Researcher: The target is a bacterial OB-fold nucleic acid binding domain-containing protein.

Target sequence: MSINTKHLRAGVTGLAFVLLGAAAPADAHHAFAAEFDAAQPIELKGTITKAKWVNPHSWLFFDVKGSDGKVTNWGVEFGAPNALANKGLSKADLKLGDEVSIKGYRSKNGEAFGYSVYITLADGRTFQTGGAQDAPSAPARAGG

Starting minibinder: QNPDSYYTAAEMRRILRRNGLSEYTSAVAGPGRPFEDGDENYTALAREMSRSDLWRLLKAIPQQ

Predicted starting complex, target first:
């Protein structure tokens, strides 16, 4: 095959796609403000039930027991695996049955899901978990 | 023992239907591994779904 690297003309085709840029019309349903409410901070403590470590956003699910004994399974969005690894957090740190604390923002849809900014593990280590570029890095709060 | 980390297309479509996500059943092409990066069904669904739809789907999928 004579298509060794010196005669490939893919640049013209690639330039046409570059002029269109990233297909940003779907950004609205990936944007933080479309799904989450920065005016509704959450601070939750629970027991890990599931972790999904995938692109473009990882997810953590955990059971939160209310004062009435009712258990609600919450899910929170994390950043992508590489962003989490850069913060020092790996999937192996998220053991099923371990207690965690989550600080972040609640979803706009009223269901038990949110966007995670910080996680504190059972051993006391705290990691930044956010990965959305348009999300607030932390809620403004005094105690956490 | 969770020896089967795979799901069939029918199982995934049933999960979608049970959770109000029936409009996405055509994106499911075959079996997959719902908690692994690179799952083609997850990738195709994530392209179309909002975060709230993805949350609902992932909540319904068993842990591997």
């Amino acid at each position: 095959m004579s298509i060794n690297t010196k005669h490939l003309r893919a640049g013209v085709t690639g330039l046409a796609f570059v002029l269109l840029g990233a297909a940003a019309p779907a950004d609205a349903h990936h944007a933080f403000a479309a799904e989450f409410d920065a005016a509704q901070p959450i601070e939750l403590k629970g027991t890990i039930t599931k972790a999904k470590w995938v692109n473009p956003h990882s997810w953590l699910f955990f059971d939160v027991k209310g004062s009435d004994g009712k258990v609600t399974n919450w899910g929170v969005e994390f950043g992508a695996p590489n962003a989490l690894a850069n913060k020092g957090l790996s999937k192996a740190d998220l053991k099923l049955g371990d207690e965690v604390s989550i600080k972040g923002y609640r979803s706009k849809n009223g269901e038990a899901f949110g966007y995670s900014v910080y996680i504190t593990l059972a051993d006391g280590r705290t990691f930044q978990t956010g990965g959305a570029q348009d999300a607030p890095s932390a809620p403004a709060r005094a105690g956490g | 023992q969770n020896p089967d980390s795979y799901y069939t297309a029918a199982e995934m479509r049933r999960i979608l239907r049970r959770n109000g996500l029936s409009e996405y059943t055509s994106a499911v092409a075959g079996p997959g591994r719902p908690f692994e990066d690179g799952d083609e069904n997850y990738t195709a669904l994530a392209r179309e779904m909002s975060r709230s739809d993805l949350w609902r789907l992932l909540k319904a999928i068993p842990q591997q």

Modeller: However plausible, all structures and binding effects here are predictions, not measurements.

Researcher: The binder's Trp55, in helix 4, rests against target Trp59, Phe61, Gly75, Glu111, Ala112 and Phe113. What does W55L do?

Modeller: It is predicted to impair binding. The variant cannot be placed reliably, perhaps because leucine is too small to cover this aromatic patch. The starting design remains the baseline.

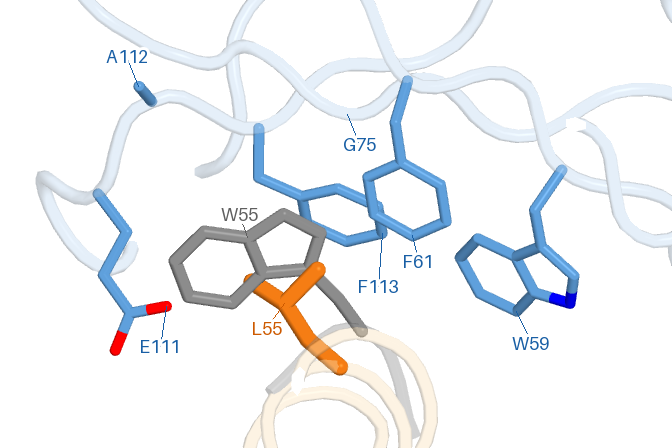
W55L beside target Trp59, Phe61 and Phe113, with the old side chain gray, the new one orange and target residues blue. These views use one predicted model apiece and draw its polar contacts as dashes; a bond that most other predictions lack is treated as absent in the text.

Researcher: And R56T with K59W? In helix 4, Arg56 grazes target Glu111, and Lys59 hydrogen-bonds to the backbone of target Asn73.

Modeller: The pair is computed to be unfavorable. No dependable binding arrangement emerges, and either replacement could be responsible.

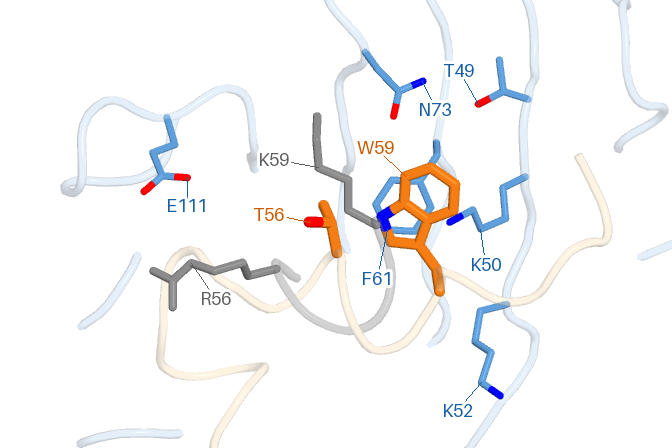
R56T and K59W, overlaid on the baseline, near target Phe61, Asn73 and Glu111.

Researcher: What about F35Y with L54G? The binder's loop residue Phe35 touches target Lys50 and Lys52, while Leu54 in helix 4 meets target Trp59.

Modeller: The predicted effect is negative, and the binder's placement becomes uncertain. Glycine may sacrifice packing and loosen the helix, though its effect is not isolated.

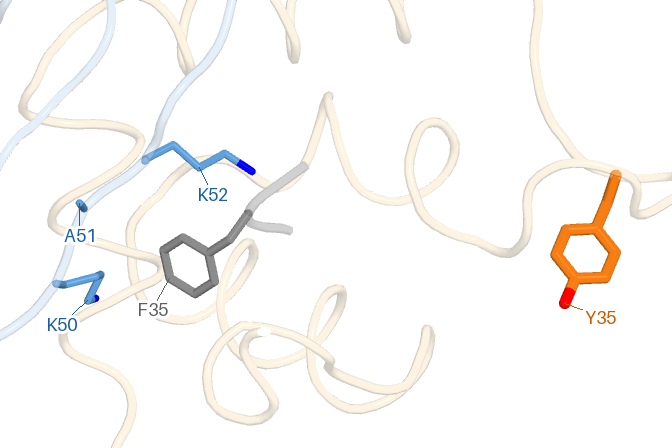
F35Y, overlaid on the baseline, near target Lys50, Ala51 and Lys52.

Researcher: R51N and L58V both alter helix 4. Arg51 forms a salt bridge with target Glu77 and contacts His30, Glu35, Phe36 and His57. Leu58 lies against target Trp59 and Phe61, its backbone bonding to Lys50.

Modeller: Predicted binding is essentially unchanged, so the baseline stays. Asn51 hydrogen-bonds to target Glu77 and touches Glu35 and Phe113, while Val58 keeps leucine's partners and adds target Lys52. Both replacements could be neutral, or their effects could cancel.

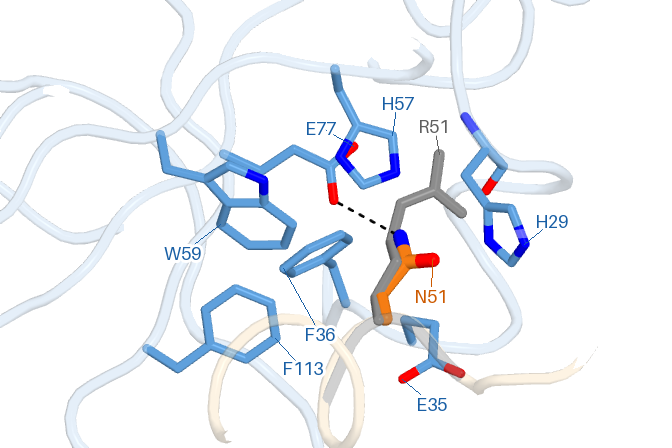
R51N among target Glu35, Glu77 and Phe113.

Researcher: What if that same leucine, against target Trp59 and Phe61, changes alone, as L58M?

Modeller: The modelled interface improves greatly, and this becomes the baseline. Met58 keeps those contacts and reaches target Lys52. Valine reaches it too, so the advantage may lie in how methionine's longer, flexible chain fits. Nearby, binder Pro62 and Gln63 gain hydrogen bonds to target Lys52 and Ala51, while binder Pro34 and Tyr42 let go of that lysine.

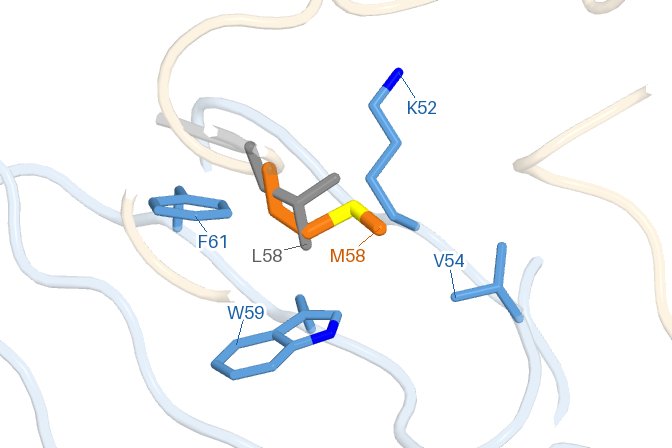
L58M beside target Lys52, Trp59 and Phe61.

Researcher: From there, how does S50T with W55T fare? Loop residue Ser50 brushes target His30 and Glu35, and Trp55 covers the target's aromatic patch.

Modeller: It is predicted to diminish binding sharply, leaving no trustworthy placement. As with W55L, losing the broad indole ring is a likely cause, although S50T may contribute.

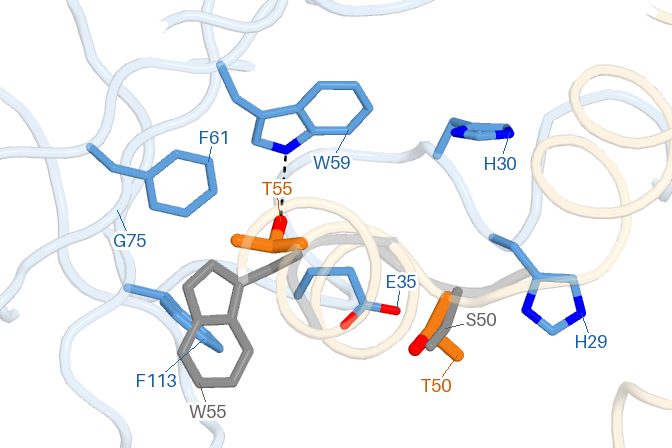
S50T and W55T near target His30, Glu35, Trp59 and Phe61.

Researcher: And S52V, where the serine in helix 4 touches target Phe113?

Modeller: The modelled interface deteriorates. Valine keeps that contact and adds target Asn109, so lost contacts are no explanation. Its branched side chain may suit the helix or its partly polar surroundings less well.

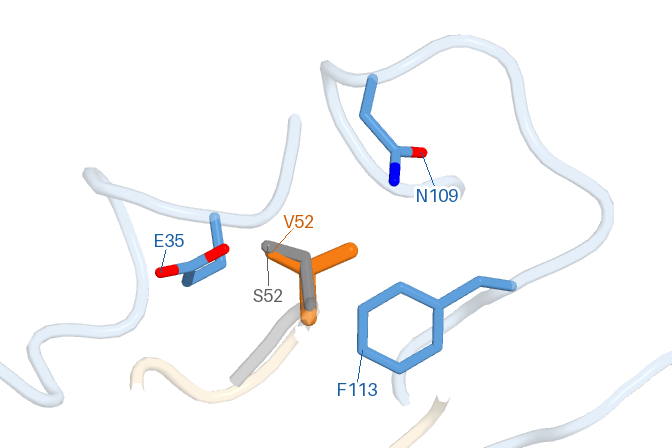
S52V beside target Glu35, Asn109 and Phe113.

Researcher: What of Y42H with M49T? Tyr42 in helix 3 leans on target Val54, and loop residue Met49 skims target His30.

Modeller: The predicted effect is strongly negative. His42 retains target Val54 and bonds to the backbone of Asn55, while Thr49's backbone bonds to target His30. Binder Asp37 loses its bond to target Asn55. These shifts do not readily explain so large a decline.

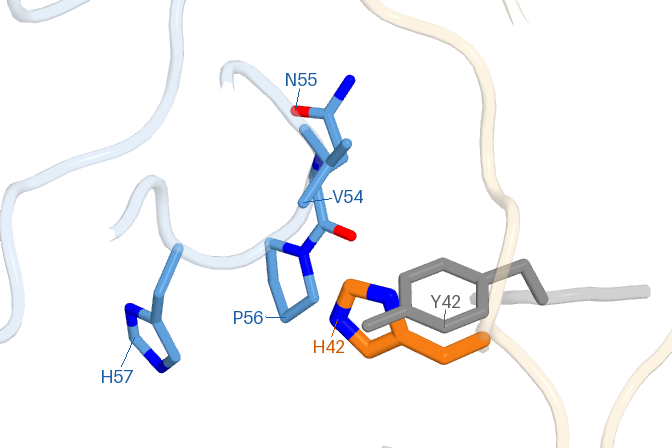
Y42H near target Val54, Asn55 and Pro56.

Researcher: Suppose R51N comes with G38L. Loop residue Gly38 grazes target Asn55, and Arg51 spans target His30, Glu35, Phe36 and Glu77.

Modeller: This variant is predicted to impair binding. Leu38 finds no lasting partner, and Asn51 keeps only target Glu35 and Glu77, without the salt bridge. Binder Asn2 and Asp4 do engage target Trp53 and Lys52. Since R51N is tolerated alongside L58V, it cannot simply take the blame.

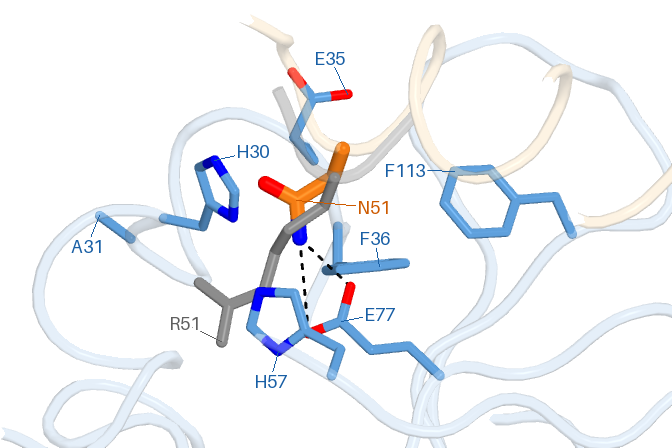
R51N near target His30, Glu35, Phe36 and Glu77.

Researcher: And D37N with L54Q? Loop residue Asp37 bonds to target Asn55 and touches Pro81, while Leu54 sits against target Trp59.

Modeller: Together they are predicted to boost binding greatly, and both join the baseline. Asn37 has no persistent contact, while Gln54 still meets target Trp59. Binder Asn2 bonds to the backbone of target Trp53, and binder Asp4 forms a salt bridge with target Lys52. The previous variant gains those too, so they cannot be the whole explanation. Glutamine may offer packing with a water-friendly tip, but neither replacement is isolated.

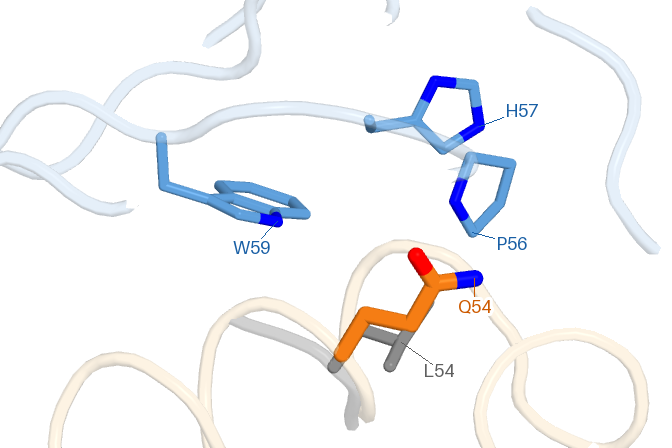
L54Q beside target Pro56, His57 and Trp59.

Researcher: How about P34R with A60V? Loop residue Pro34 now has no regular partner, and Ala60 in helix 4 lightly touches target Lys50.

Modeller: The pair is computed to be highly unfavorable. No reliable complex emerges, so contacts cannot say why. Losing proline's rigidity or adding a weaker helix former might disturb the binder's shape.

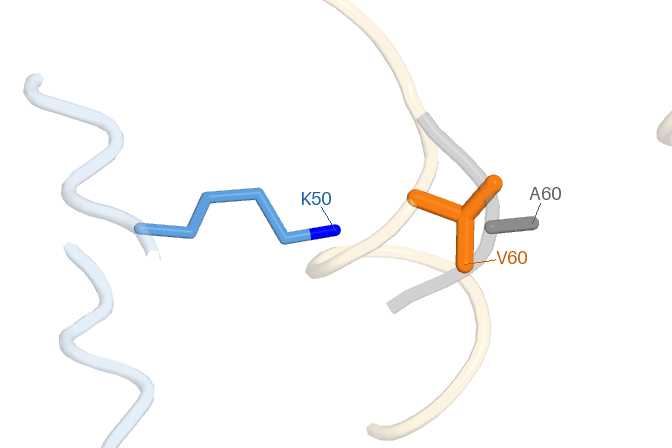
A60V, overlaid on the baseline, near target Lys50.

Researcher: What if A60V, beside target Lys50, accompanies Q63L? Gln63, in the binder's tail, contacts target Lys50 and Leu96 and bonds to Ala51's backbone.

Modeller: The predicted effect is again strongly negative, with the binder's position unresolved. Leucine cannot make glutamine's side-chain hydrogen bond, and valine may add a penalty of its own.

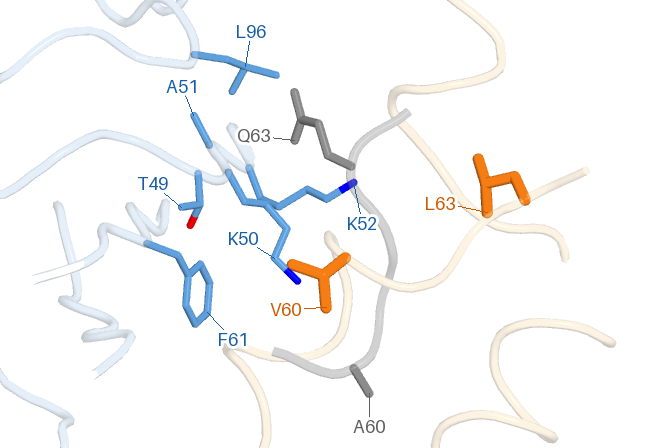
A60V and Q63L, overlaid on the baseline, near target Lys50, Ala51 and Leu96.

Researcher: And Q63L with A27V? Unlike Gln63, Ala27 in helix 2 makes no sustained target contact.

Modeller: The modelled interface deteriorates severely. Val27 stays unengaged, and Leu63 keeps target Lys50 and Leu96 but loses Ala51. Hydrogen bonds from binder Asn2, Asp4 and Asp39 also disappear, suggesting a wider shift.

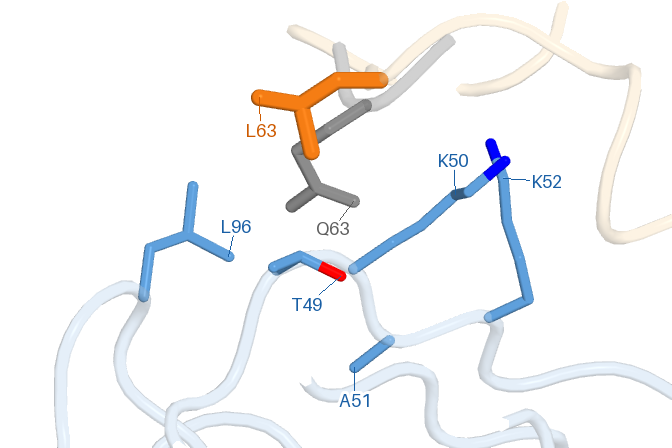
Q63L beside target Lys50, Ala51 and Leu96.

Researcher: What about P3S with E48D? Pro3, in the opening loop, has no consistent partner, and Glu48 in helix 3 brushes target His30.

Modeller: They are predicted to impair binding substantially. Neither new residue holds the target, and binder Asn2 and Asp39 lose their bonds to target Trp53 and Asn55. The original residues may help position these contacts indirectly.

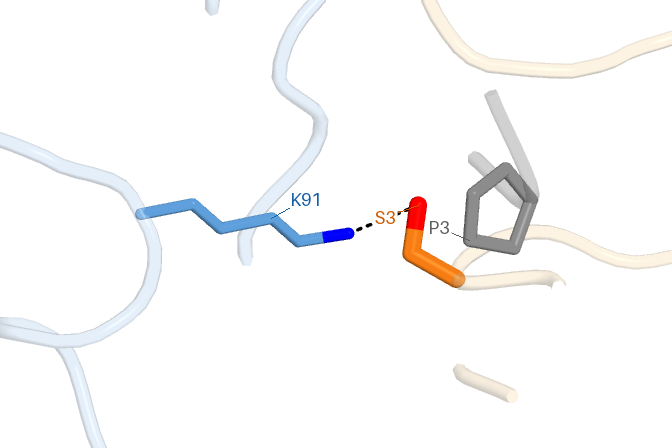
P3S near target Lys91.

Researcher: And the loop replacements S50H and I61E? Ser50 skims target His30 and Glu35. Ile61 rests on target Lys52, its backbone bonding to Lys50.

Modeller: That combination is computed to be very unfavorable, with no credible placement. Histidine may crowd its site, or glutamate may sacrifice nonpolar packing despite the nearby positive charges.

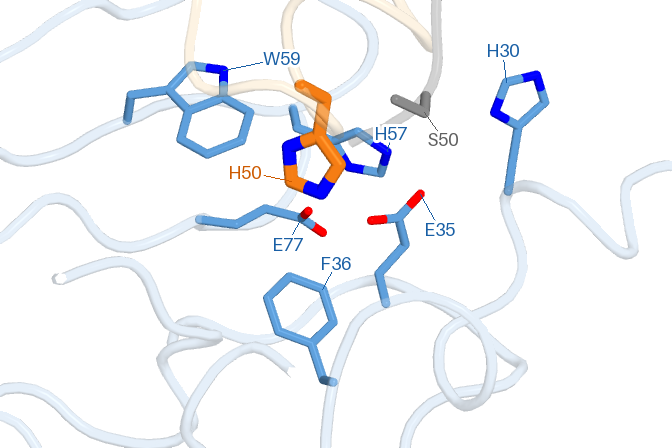
S50H, overlaid on the baseline, near target His30, Glu35 and His57.

Researcher: What does E48D do alone, given glutamate's faint contact with target His30?

Modeller: It is predicted to diminish binding, though less than with P3S. Asp48 makes no stable contact, and the bonds from binder Asn2 and Asp39 vanish again. Binder Arg51 trades its bond to target His30 for one to His57. Shortening this side chain seems to shift other contacts.

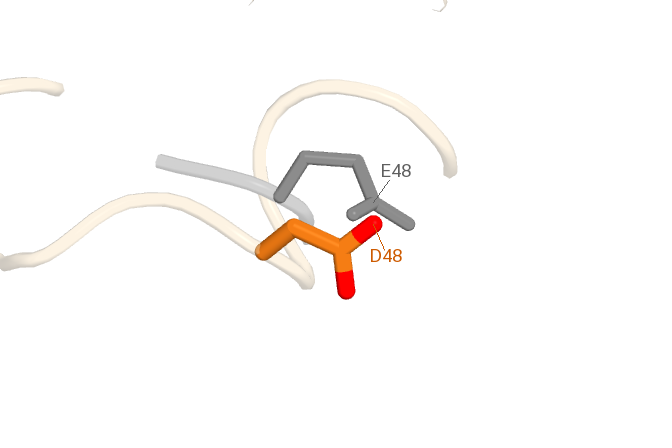
E48D, with no target residue close enough to draw.

Researcher: And Q63L alone, where glutamine meets target Lys50, Ala51 and Leu96?

Modeller: The predicted effect is negative, though milder than in either pairing. Leu63 retains only target Lys50, which suggests that the amide's bond to the target backbone matters.

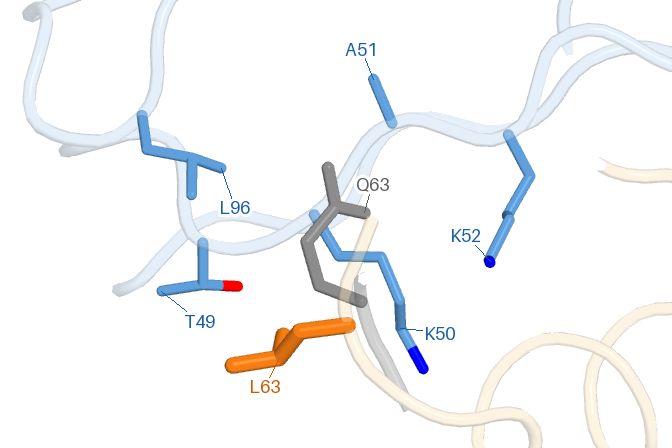
Q63L near target Lys50, Ala51 and Leu96.

Researcher: How about D4Y with M49H, both in loops? Asp4 forms salt bridges with target Lys52 and Lys91 and bonds to Trp53's backbone. Met49's backbone bonds to target His30.

Modeller: The modelled interface deteriorates markedly, and its geometry becomes uncertain. Removing a negative charge between two lysines is a plausible cause, though M49H may share responsibility.

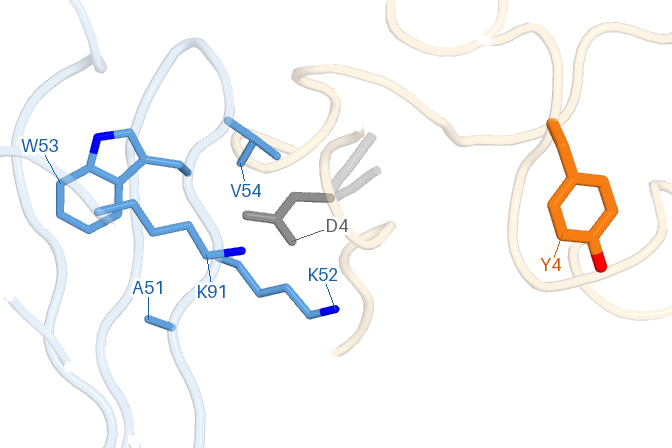
D4Y, overlaid on the baseline, near target Lys52, Trp53 and Lys91.

Researcher: And N2S? Asn2, in the opening loop, hydrogen-bonds to the backbone of target Trp53.

Modeller: It is computed to be unfavorable. Serine, perhaps too short, loses that bond. Binder Asp4 also loses its salt bridge to target Lys52, and binder Asp39 its bond to target Asn55.

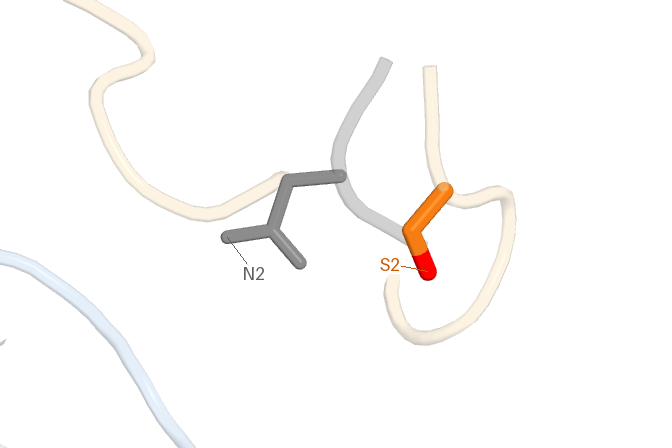
N2S, with the baseline overlaid on the variant and no target residue close enough to draw.

Researcher: Which design is best overall?

Modeller: The one carrying L58M, D37N and L54Q, which has a confidently modelled interface and is predicted to bind far better than the start.

Its sequence: QNPDSYYTAAEMRRILRRNGLSEYTSAVAGPGRPFENGDENYTALAREMSRSDQWRLMKAIPQQ

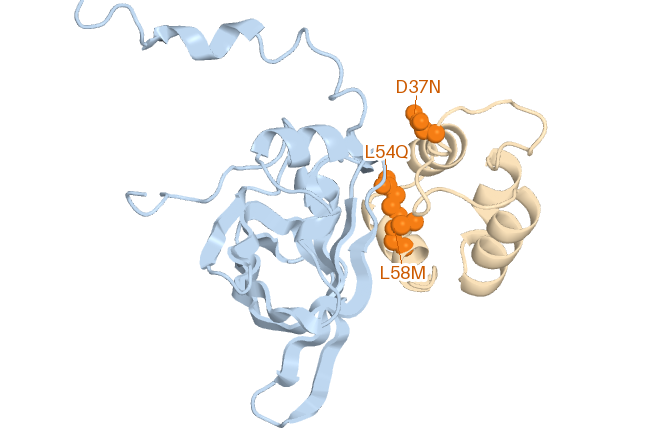
The whole final complex, with the target pale blue, the binder pale orange and the D37N, L54Q and L58M side chains as orange spheres.

Researcher: What does this target want from a binder?

Modeller: The predictions favor a helix covering target Trp59, Phe61 and Phe113, with a large aromatic at binder position 55 and flexible methionine at 58. Glutamine at 54 is favored together with asparagine at 37, and serine suits 52 better than valine. Binder Arg51 pairs with target Glu77, although asparagine is tolerated in one combination.

Around that core, they favor polar side chains that reach the target's backbone: binder Asn2 to target Trp53, and binder Gln63 to target Ala51. An acid at binder position 4 appears to suit target Lys52 and Lys91.

They disfavor shrinking binder Trp55, shortening Asn2 or Glu48, and making Gln63 nonpolar. Combinations that replace binder Tyr42, Ser50, Ala60 or Ile61 also fare poorly, though the individual effects are unresolved.